# Fitting a nanobody to a DUF4160 protein

How can a binder grip a surface where acidic side chains lie beside greasy ones? Carboxylates need hydrogen-bond donors to replace the water they lose, while nonpolar groups favor a close-fitting cover. A loop and a helix of a DUF4160 domain-containing protein from Campylobacterales posed this problem for a nanobody. All structures and binding effects here were computed, not measured.

Target sequence: MNLPTVLRVDGFRFFFFSDEHLPIHIHVEKGDGYMRVELETFKVTKKYKLSTNDEKKILALIEEHQHELMGAWHEYFNC

Starting nanobody: EVQLVESGGGLVQAGGSLRLSCVASGISISNYIMAWYRQPPGNERDWVATIGSYSINYADSVKGRFTVSRDNAKNTLYLQMNSLEPEDTATYYCWDQANNIWGQGTLVTVSS

Predicted starting complex, target first:
């Protein structure tokens, strides 16, 4: 089960799953496209139907909003 | 061709300090996500630190002791390591996230 949208920018939807484990991952979708990124290391752990340009935009948005995304994760998972 | 070359490793006593360098060519490191990883003898590669345009993140085991930085004019990534412990003994690698390129590593040995 996924959680409500944490951030929506430029057609990208950023969210967490309710059963996430460490390390912290942010999930991102756009249309049929999907990417999963470790929030602290920025390692891309899964990618599907996203252009190189979309990937670059997603990584920039994650870095720009990292504090907000980390805060949302800790608030939801009470840690 | 993108290349990363680490240097500055060596033998140091516990409690000592060392600064590692990672010189990049074929890319400009400014505003890119770069990282340091390390591989202790006989173990898997562990994340140490990541530096981006807006953020710097450290593994819990090195927080307060290690500092990552970069010099855009020299196209060089640095890792300042203070209060070194024997558990910090490893080969240290720099990583370019965008191209998924690794350097060849520099060995750090911390003796007690």
């Amino acid at each position: 089960m996924n959680l409500p949208t944490v951030l929506r920018v430029d057609g990208f939807r950023f969210f967490f799953f309710s059963d996430e484990h460490l390390p912290i991952h942010i999930h991102v979708e756009k249309g049929d496209g999907y990417m999963r990124v470790e929030l602290e290391t920025f390692k891309v752990t899964k990618k599907y139907k996203l252009s190189t340009n979309d990937e670059k935009k997603i990584l920039a948005l994650i870095e720009e909003h990292q504090h907000e995304l980390m805060g949302a994760w800790h608030e939801y998972f009470n840690c | 061709e993108v290349q990363l070359v680490e240097s500055g490793g060596g033998l140091v006593q516990a409690g000592g300090s060392l600064r590692l360098s990672c010189v990049a060519s074929g890319i400009s490191i400014s505003n890119y996500i770069m990282a340091w990883y390390r591989q202790p003898p006989g173990n898997e590669r562990d994340w140490v630190a990541t530096i981006g345009s807006y953020s710097i993140n450290y593994a819990d085991s090195v927080k307060g002791r290690f500092t990552v930085s970069r010099d855009n004019a020299k196209n060089t990534l640095y890792l300042q390591m203070n209060s070194l412990e024997p558990e910090d003994t490893a080969t240290y690698y720099c990583w370019d996230q965008a191209n998924n390129i690794w350097g060849q590593g520099t060995l750090v040995t911390v003796s007690s």

Numbering runs sequentially along each chain, without an antibody scheme, and residues belong to the binder unless marked as the target's. Each candidate was built from and compared with the working design, the best one so far.

## CDR3 and the target's nonpolar patch

The first candidate carried Q97F in CDR3, where Gln97 had grazed target Phe42, Val44 and Leu59. With this substitution, predicted affinity fell sharply. No reliable binding arrangement emerged, so the cause was uncertain, but a rigid ring may not have fitted despite the nonpolar surroundings.

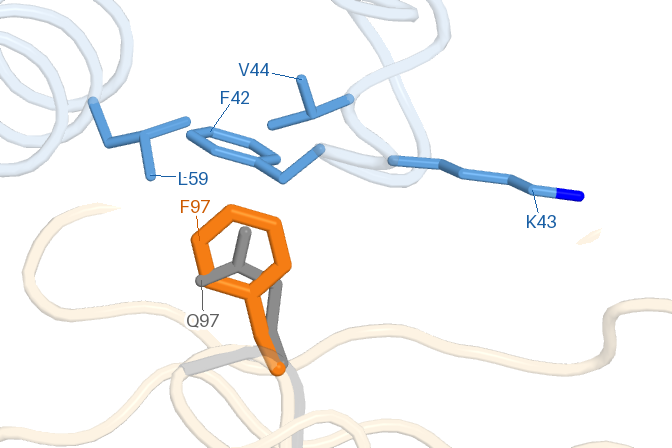
Q97F overlaid on the earlier pose near target Phe42, Val44 and Leu59, with the old side chain gray, the new one orange and target residues blue. Dashes in these pictures mark polar contacts in a single prediction; the text goes by what most predictions agree on, which may be fewer bonds.

I33L+T50P+G52Y changed Ile33 in CDR1, which had rested on target Phe42, and two CDR2 residues: Thr50, against target Thr41, and Gly52, just reaching target Glu63. Versus the working design, this was predicted to be a much weaker binder. Its placement was unresolved. Proline might have distorted the backbone, but no single substitution could be blamed.

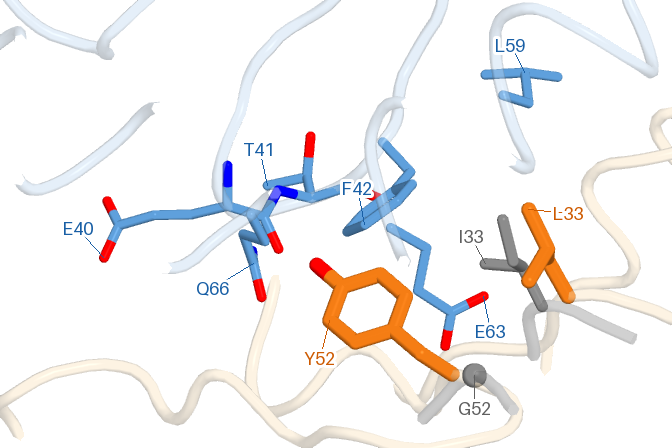
G52Y and I33L overlaid on the earlier pose near target Thr41, Phe42, Leu59 and Glu63.

## CDR2 between the target's loop and helix

N57Q lengthened Asn57, which had hydrogen-bonded to the backbone of target Glu40. When binding was modelled, the result was a loss. The complex was poorly defined; perhaps the extra methylene carried the amide past its partner.

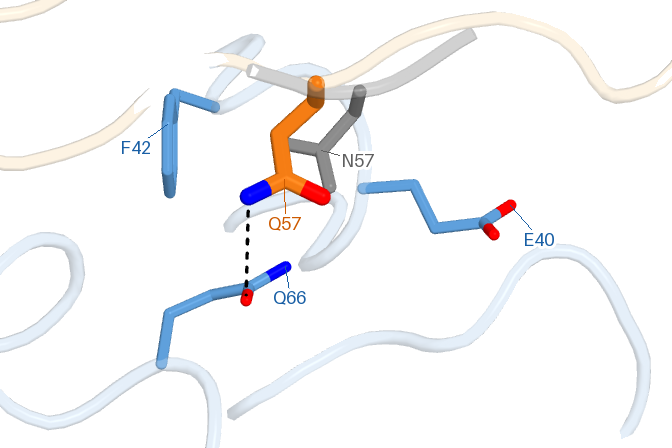
N57Q beside target Glu40, Phe42 and Gln66.

G52R put a long, positive side chain where glycine had brushed target Glu63. I'd call it a heavy loser for predicted binding. No dependable pose was found, and a nearby opposite charge was apparently not enough to accommodate arginine.

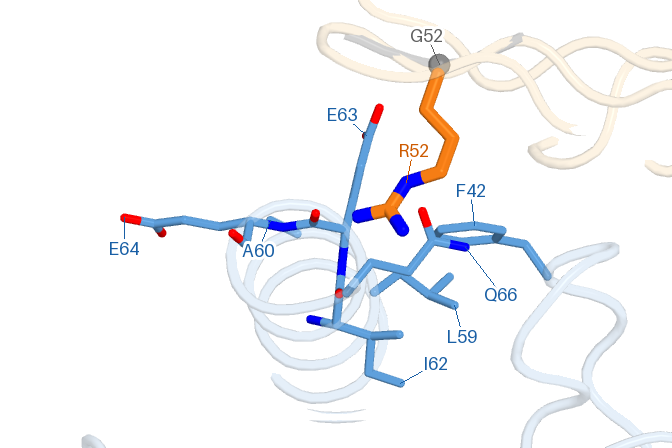
G52R overlaid on the earlier pose among target Phe42, Leu59, Ala60 and Glu63.

S53T added a methyl group to Ser53, whose backbone had hydrogen-bonded to target Glu63. Once it was introduced, the predicted interaction persisted at about the same strength, so serine stayed. Thr53 made the same backbone bond, and its methyl seemed to add nothing.

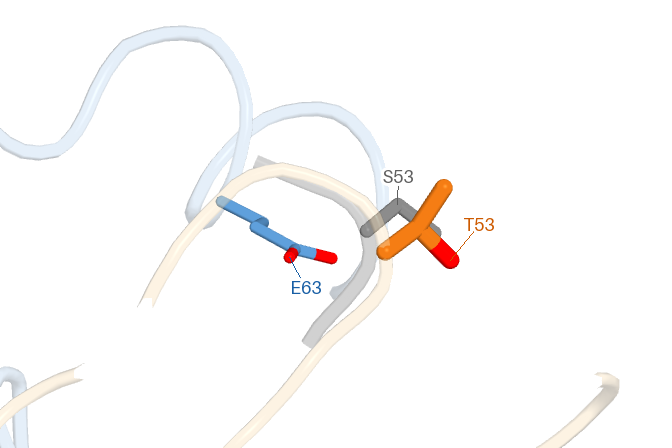
S53T beside target Glu63.

N57H placed an imidazole where asparagine had bonded to the backbone of target Glu40. This candidate's predicted affinity sank below that of the working design. Its pose was uncertain. Histidine can form hydrogen bonds, but its ring may have presented them at an unsuitable angle.

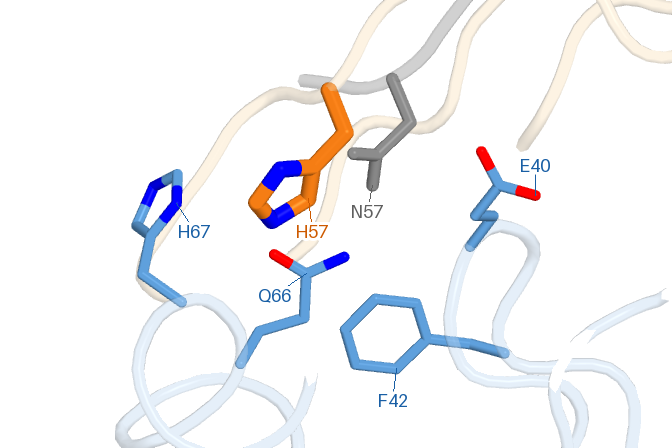
N57H near target Glu40, Phe42, Gln66 and His67.

N57S gave the same partner of target Glu40 a short hydroxyl side chain. The binder's computed affinity fell with this change. No convincing complex resulted, possibly because serine could not span the distance that asparagine had.

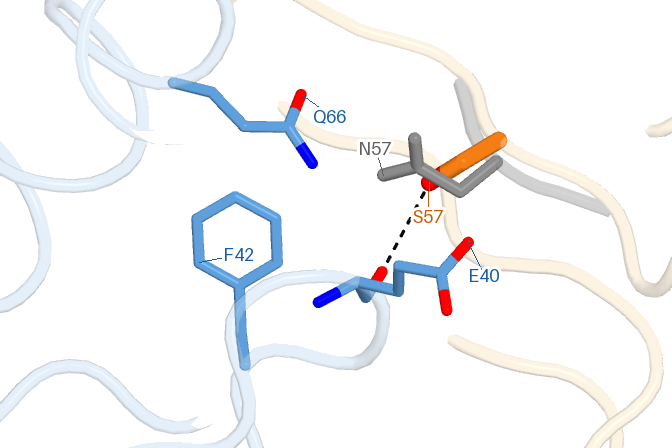
N57S near target Glu40, Phe42 and Gln66.

S53F brought an aromatic ring to a position that had held target Glu63 through its backbone. Against the working design, it was predicted to be the weaker binder. The nanobody could not be placed reliably; a large nonpolar group may have been awkward beside the carboxylate.

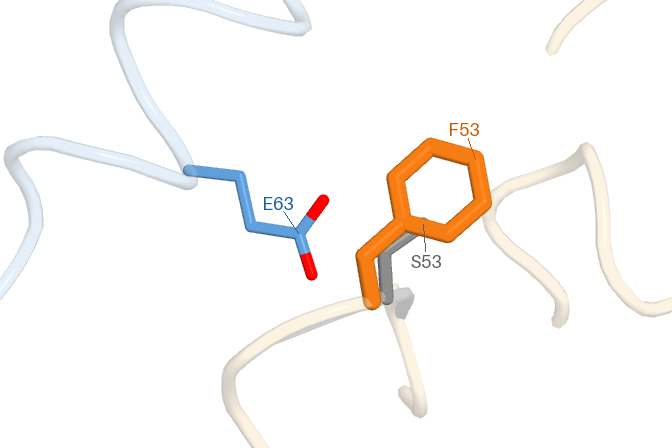
S53F beside target Glu63.

S55T altered Ser55, which had hydrogen-bonded to target Glu63 through both backbone and side chain. Binding was again modelled, and the result was a gain. Thr55 kept both bonds and also lay against target Glu63 and Gln66. Its methyl plausibly added packing without sacrificing the hydroxyl, and S55T entered the working design.

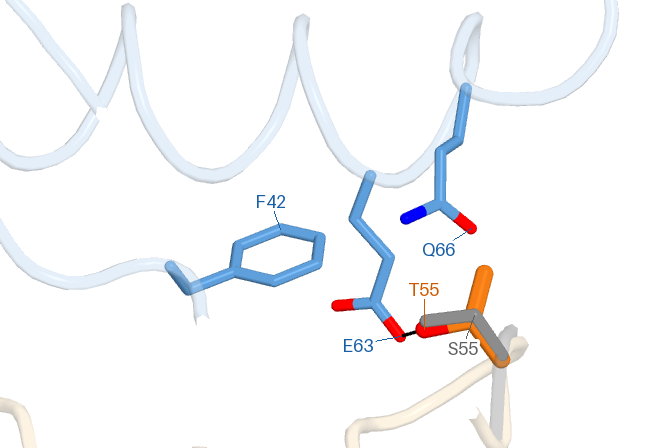
S55T near target Phe42, Glu63 and Gln66.

N57I replaced the amide bonded to the backbone of target Glu40 with a branched hydrocarbon. On the predictions, I'd call it a loser by a wide margin. The binding geometry was unresolved, but an isoleucine side chain cannot supply that hydrogen bond, which likely mattered.

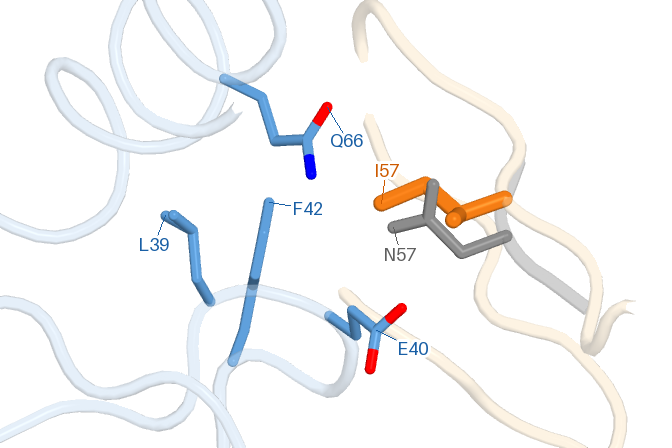
N57I near target Leu39, Glu40, Phe42 and Gln66.

S53I set a branched, nonpolar side chain on the backbone that bonded to target Glu63. With isoleucine in place, the modelled interaction weakened. That bond survived, but Thr55 lost its packing against target Gln66. Together with the phenylalanine result, this suggested that position 53 disfavored greasy bulk.

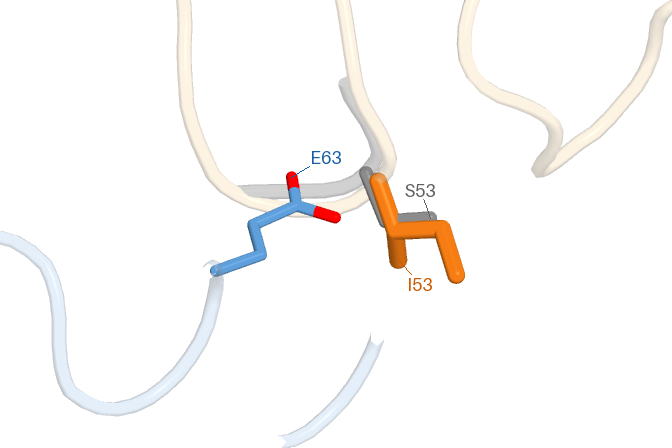
S53I beside target Glu63.

N57D turned the amide that met the backbone of target Glu40 into a similarly shaped carboxylate. Computed affinity dropped far below that of the working design. No trustworthy pose remained. Charged aspartate cannot donate a side-chain hydrogen bond, and the acidic site may also have repelled it.

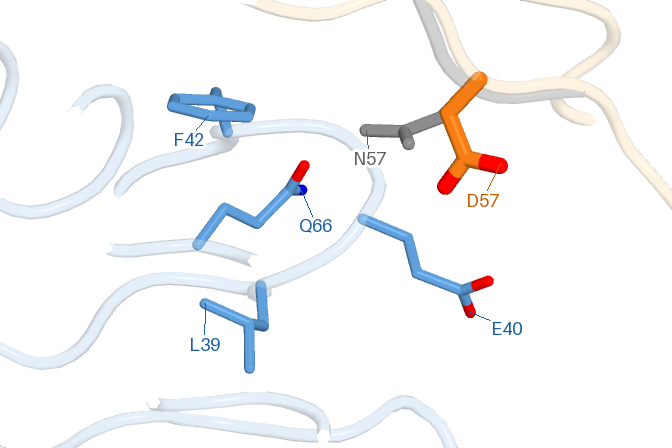
N57D overlaid on the earlier pose near target Leu39, Glu40, Phe42 and Gln66.

## CDR1, the CDR2 turn and the target's helix

G52F installed a phenyl ring where glycine had only skimmed target Glu63. Through this substitution, predicted affinity rose. Phe52 nestled against target Phe42, Leu59, Ala60 and Glu63. Ile33 now reached target Leu59, Ser53 gained a side-chain hydrogen bond to target Glu63, and Tyr54 gained one to the backbone of target Glu64, although Thr55 no longer pressed against target Gln66.

The ring likely filled a mostly nonpolar space that had not suited arginine. The similar tyrosine had been tried only alongside other substitutions, so either its hydroxyl or those companions could have caused that earlier loss. G52F was carried forward with S55T.

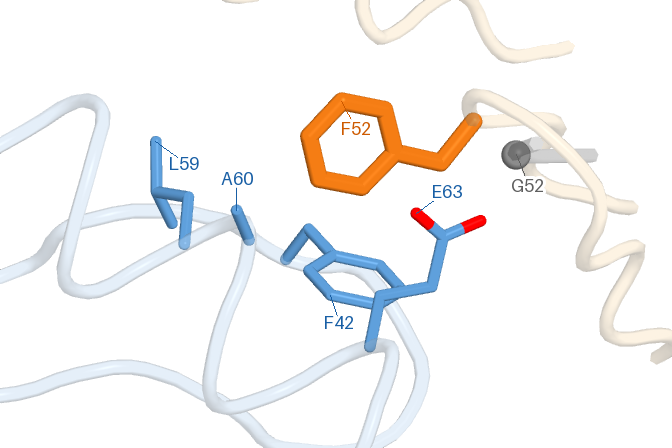
G52F among target Phe42, Leu59, Ala60 and Glu63.

Y54G removed the side chain of Tyr54, which had lain against target Glu63 and bonded to the backbone of target Glu64, while its own backbone held target Glu63. Versus the working design, this candidate was predicted to bind more weakly. Gly54 scarcely met target Glu63, and both bonds from Ser53 and the backbone bond from Thr55 to that glutamate vanished. Glycine's flexibility may have loosened the whole turn.

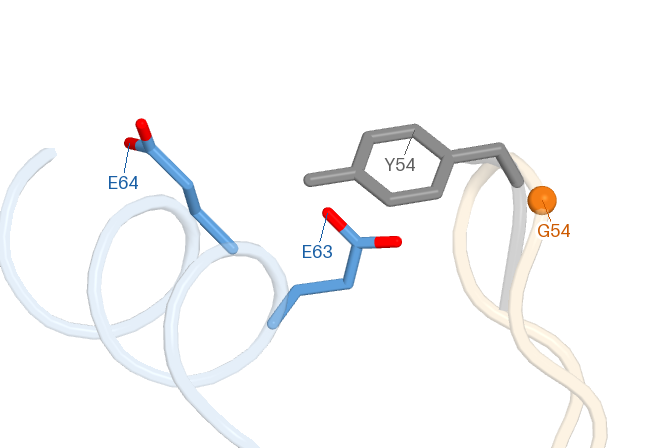
Y54G beside target Glu63 and Glu64.

Y32R+S53T+Y54R changed Tyr32 in CDR1, which had no lasting target contact, Ser53, bonded to target Glu63, and Tyr54, which engaged target Glu63 and Glu64. The computed result for binding was a gain over the working design, and all three were kept. Arg32 made no persistent contact, Thr53 preserved serine's bonds, and Arg54 retained only the backbone bond to target Glu63. These contacts did not explain the improvement. Added positive charge may have complemented the acidic surface, but no substitution could take sole credit.

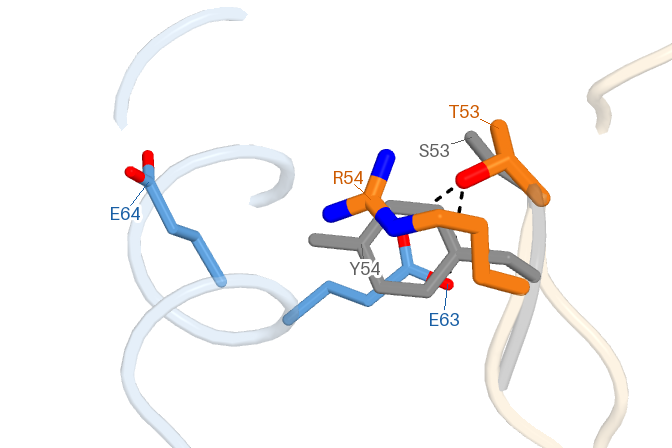
Y54R and S53T beside target Glu63 and Glu64.

F52K+T53K+R54H replaced the ring covering target Phe42, Leu59 and Ala60, along with two residues bonded to target Glu63. I'd judge the combination a severe loser for predicted binding. It yielded no well-defined complex. Burying lysine in the nonpolar patch could have been costly, though the three effects were not separated.

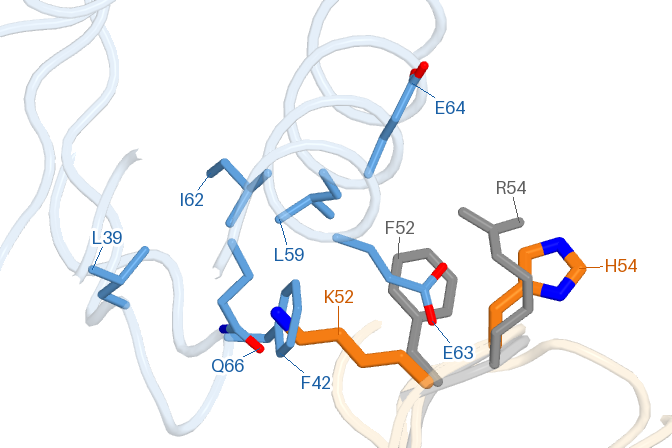
F52K and R54H overlaid on the earlier pose near target Phe42, Leu59, Glu63 and Glu64.

S30K added a positive charge in CDR1, where Ser30 had made no consistent contact. Once lysine was introduced, predicted binding held roughly steady, and serine was retained. Lys30 also found no stable partner, suggesting that extra charge did not help everywhere.

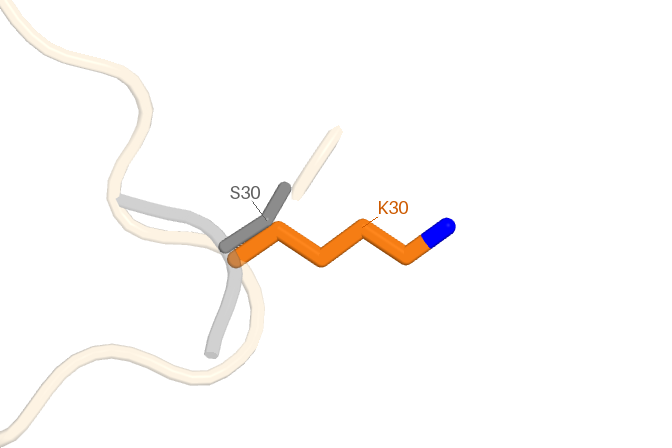
S30K, with no target residue close enough to be drawn.

F52G+T53S+R54Y restored the starting residues where Phe52 had covered the nonpolar patch and Thr53 and Arg54 had bonded to target Glu63. Modelled affinity sank far below that of the working design. Tyr54 again leaned on target Glu63, but Gly52 hardly reached it, Ser53 held it by the backbone alone, and Ile33 lost target Leu59. Removing the phenyl ring likely contributed, given the earlier result for G52F alone.

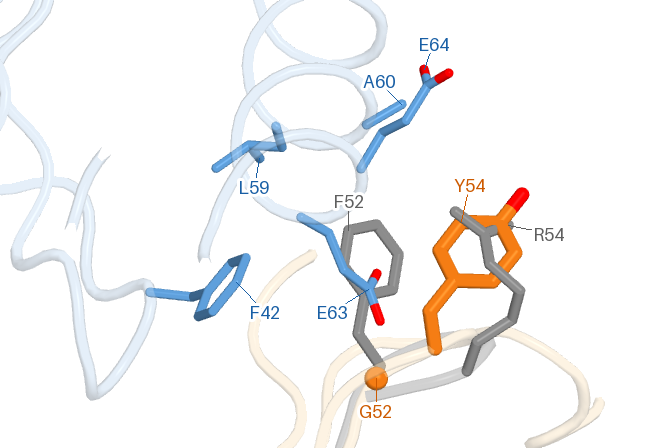
F52G and R54Y near target Phe42, Leu59, Ala60, Glu63 and Glu64.

## The whole interface

The best design overall carried Y32R+G52F+S53T+Y54R+S55T. It was predicted to bind far better than the starting nanobody, with a confidently modelled interface.

Final sequence: EVQLVESGGGLVQAGGSLRLSCVASGISISNRIMAWYRQPPGNERDWVATIFTRTINYADSVKGRFTVSRDNAKNTLYLQMNSLEPEDTATYYCWDQANNIWGQGTLVTVSS

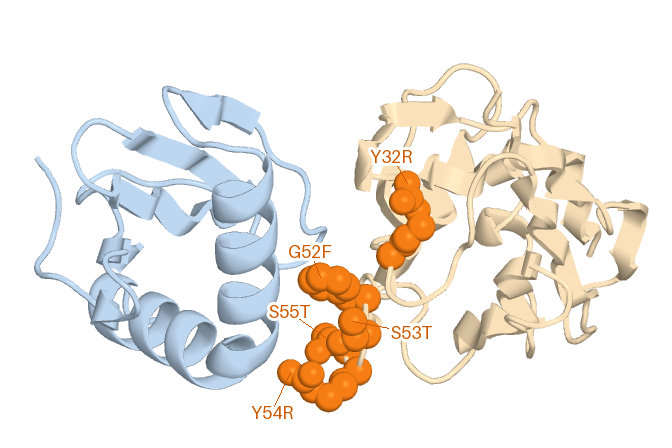
The final complex, with the target pale blue, the binder pale orange and side chains that differ from the start as orange spheres.

The predictions favored a binder that covered the target's nonpolar patch while surrounding its Glu63 with hydrogen-bond donors. Phe52 supplied the cover, helped by Ile33. The backbones of residues 53 to 55 held the glutamate, with a small hydroxyl side chain preferred at 53, threonine at 55, and tyrosine or arginine accommodated at 54. Asn57, which bonded to the backbone of target Glu40 and finally also to target Gln66, outperformed every replacement tried. Trp47, Thr50 and Trp95 lay along the target's loop, though their individual contributions were not tested.

The same predictions argued against positive charge at 52, nonpolar bulk at 53, glycine at 54, phenylalanine at 97 and, at 57, especially isoleucine or aspartate.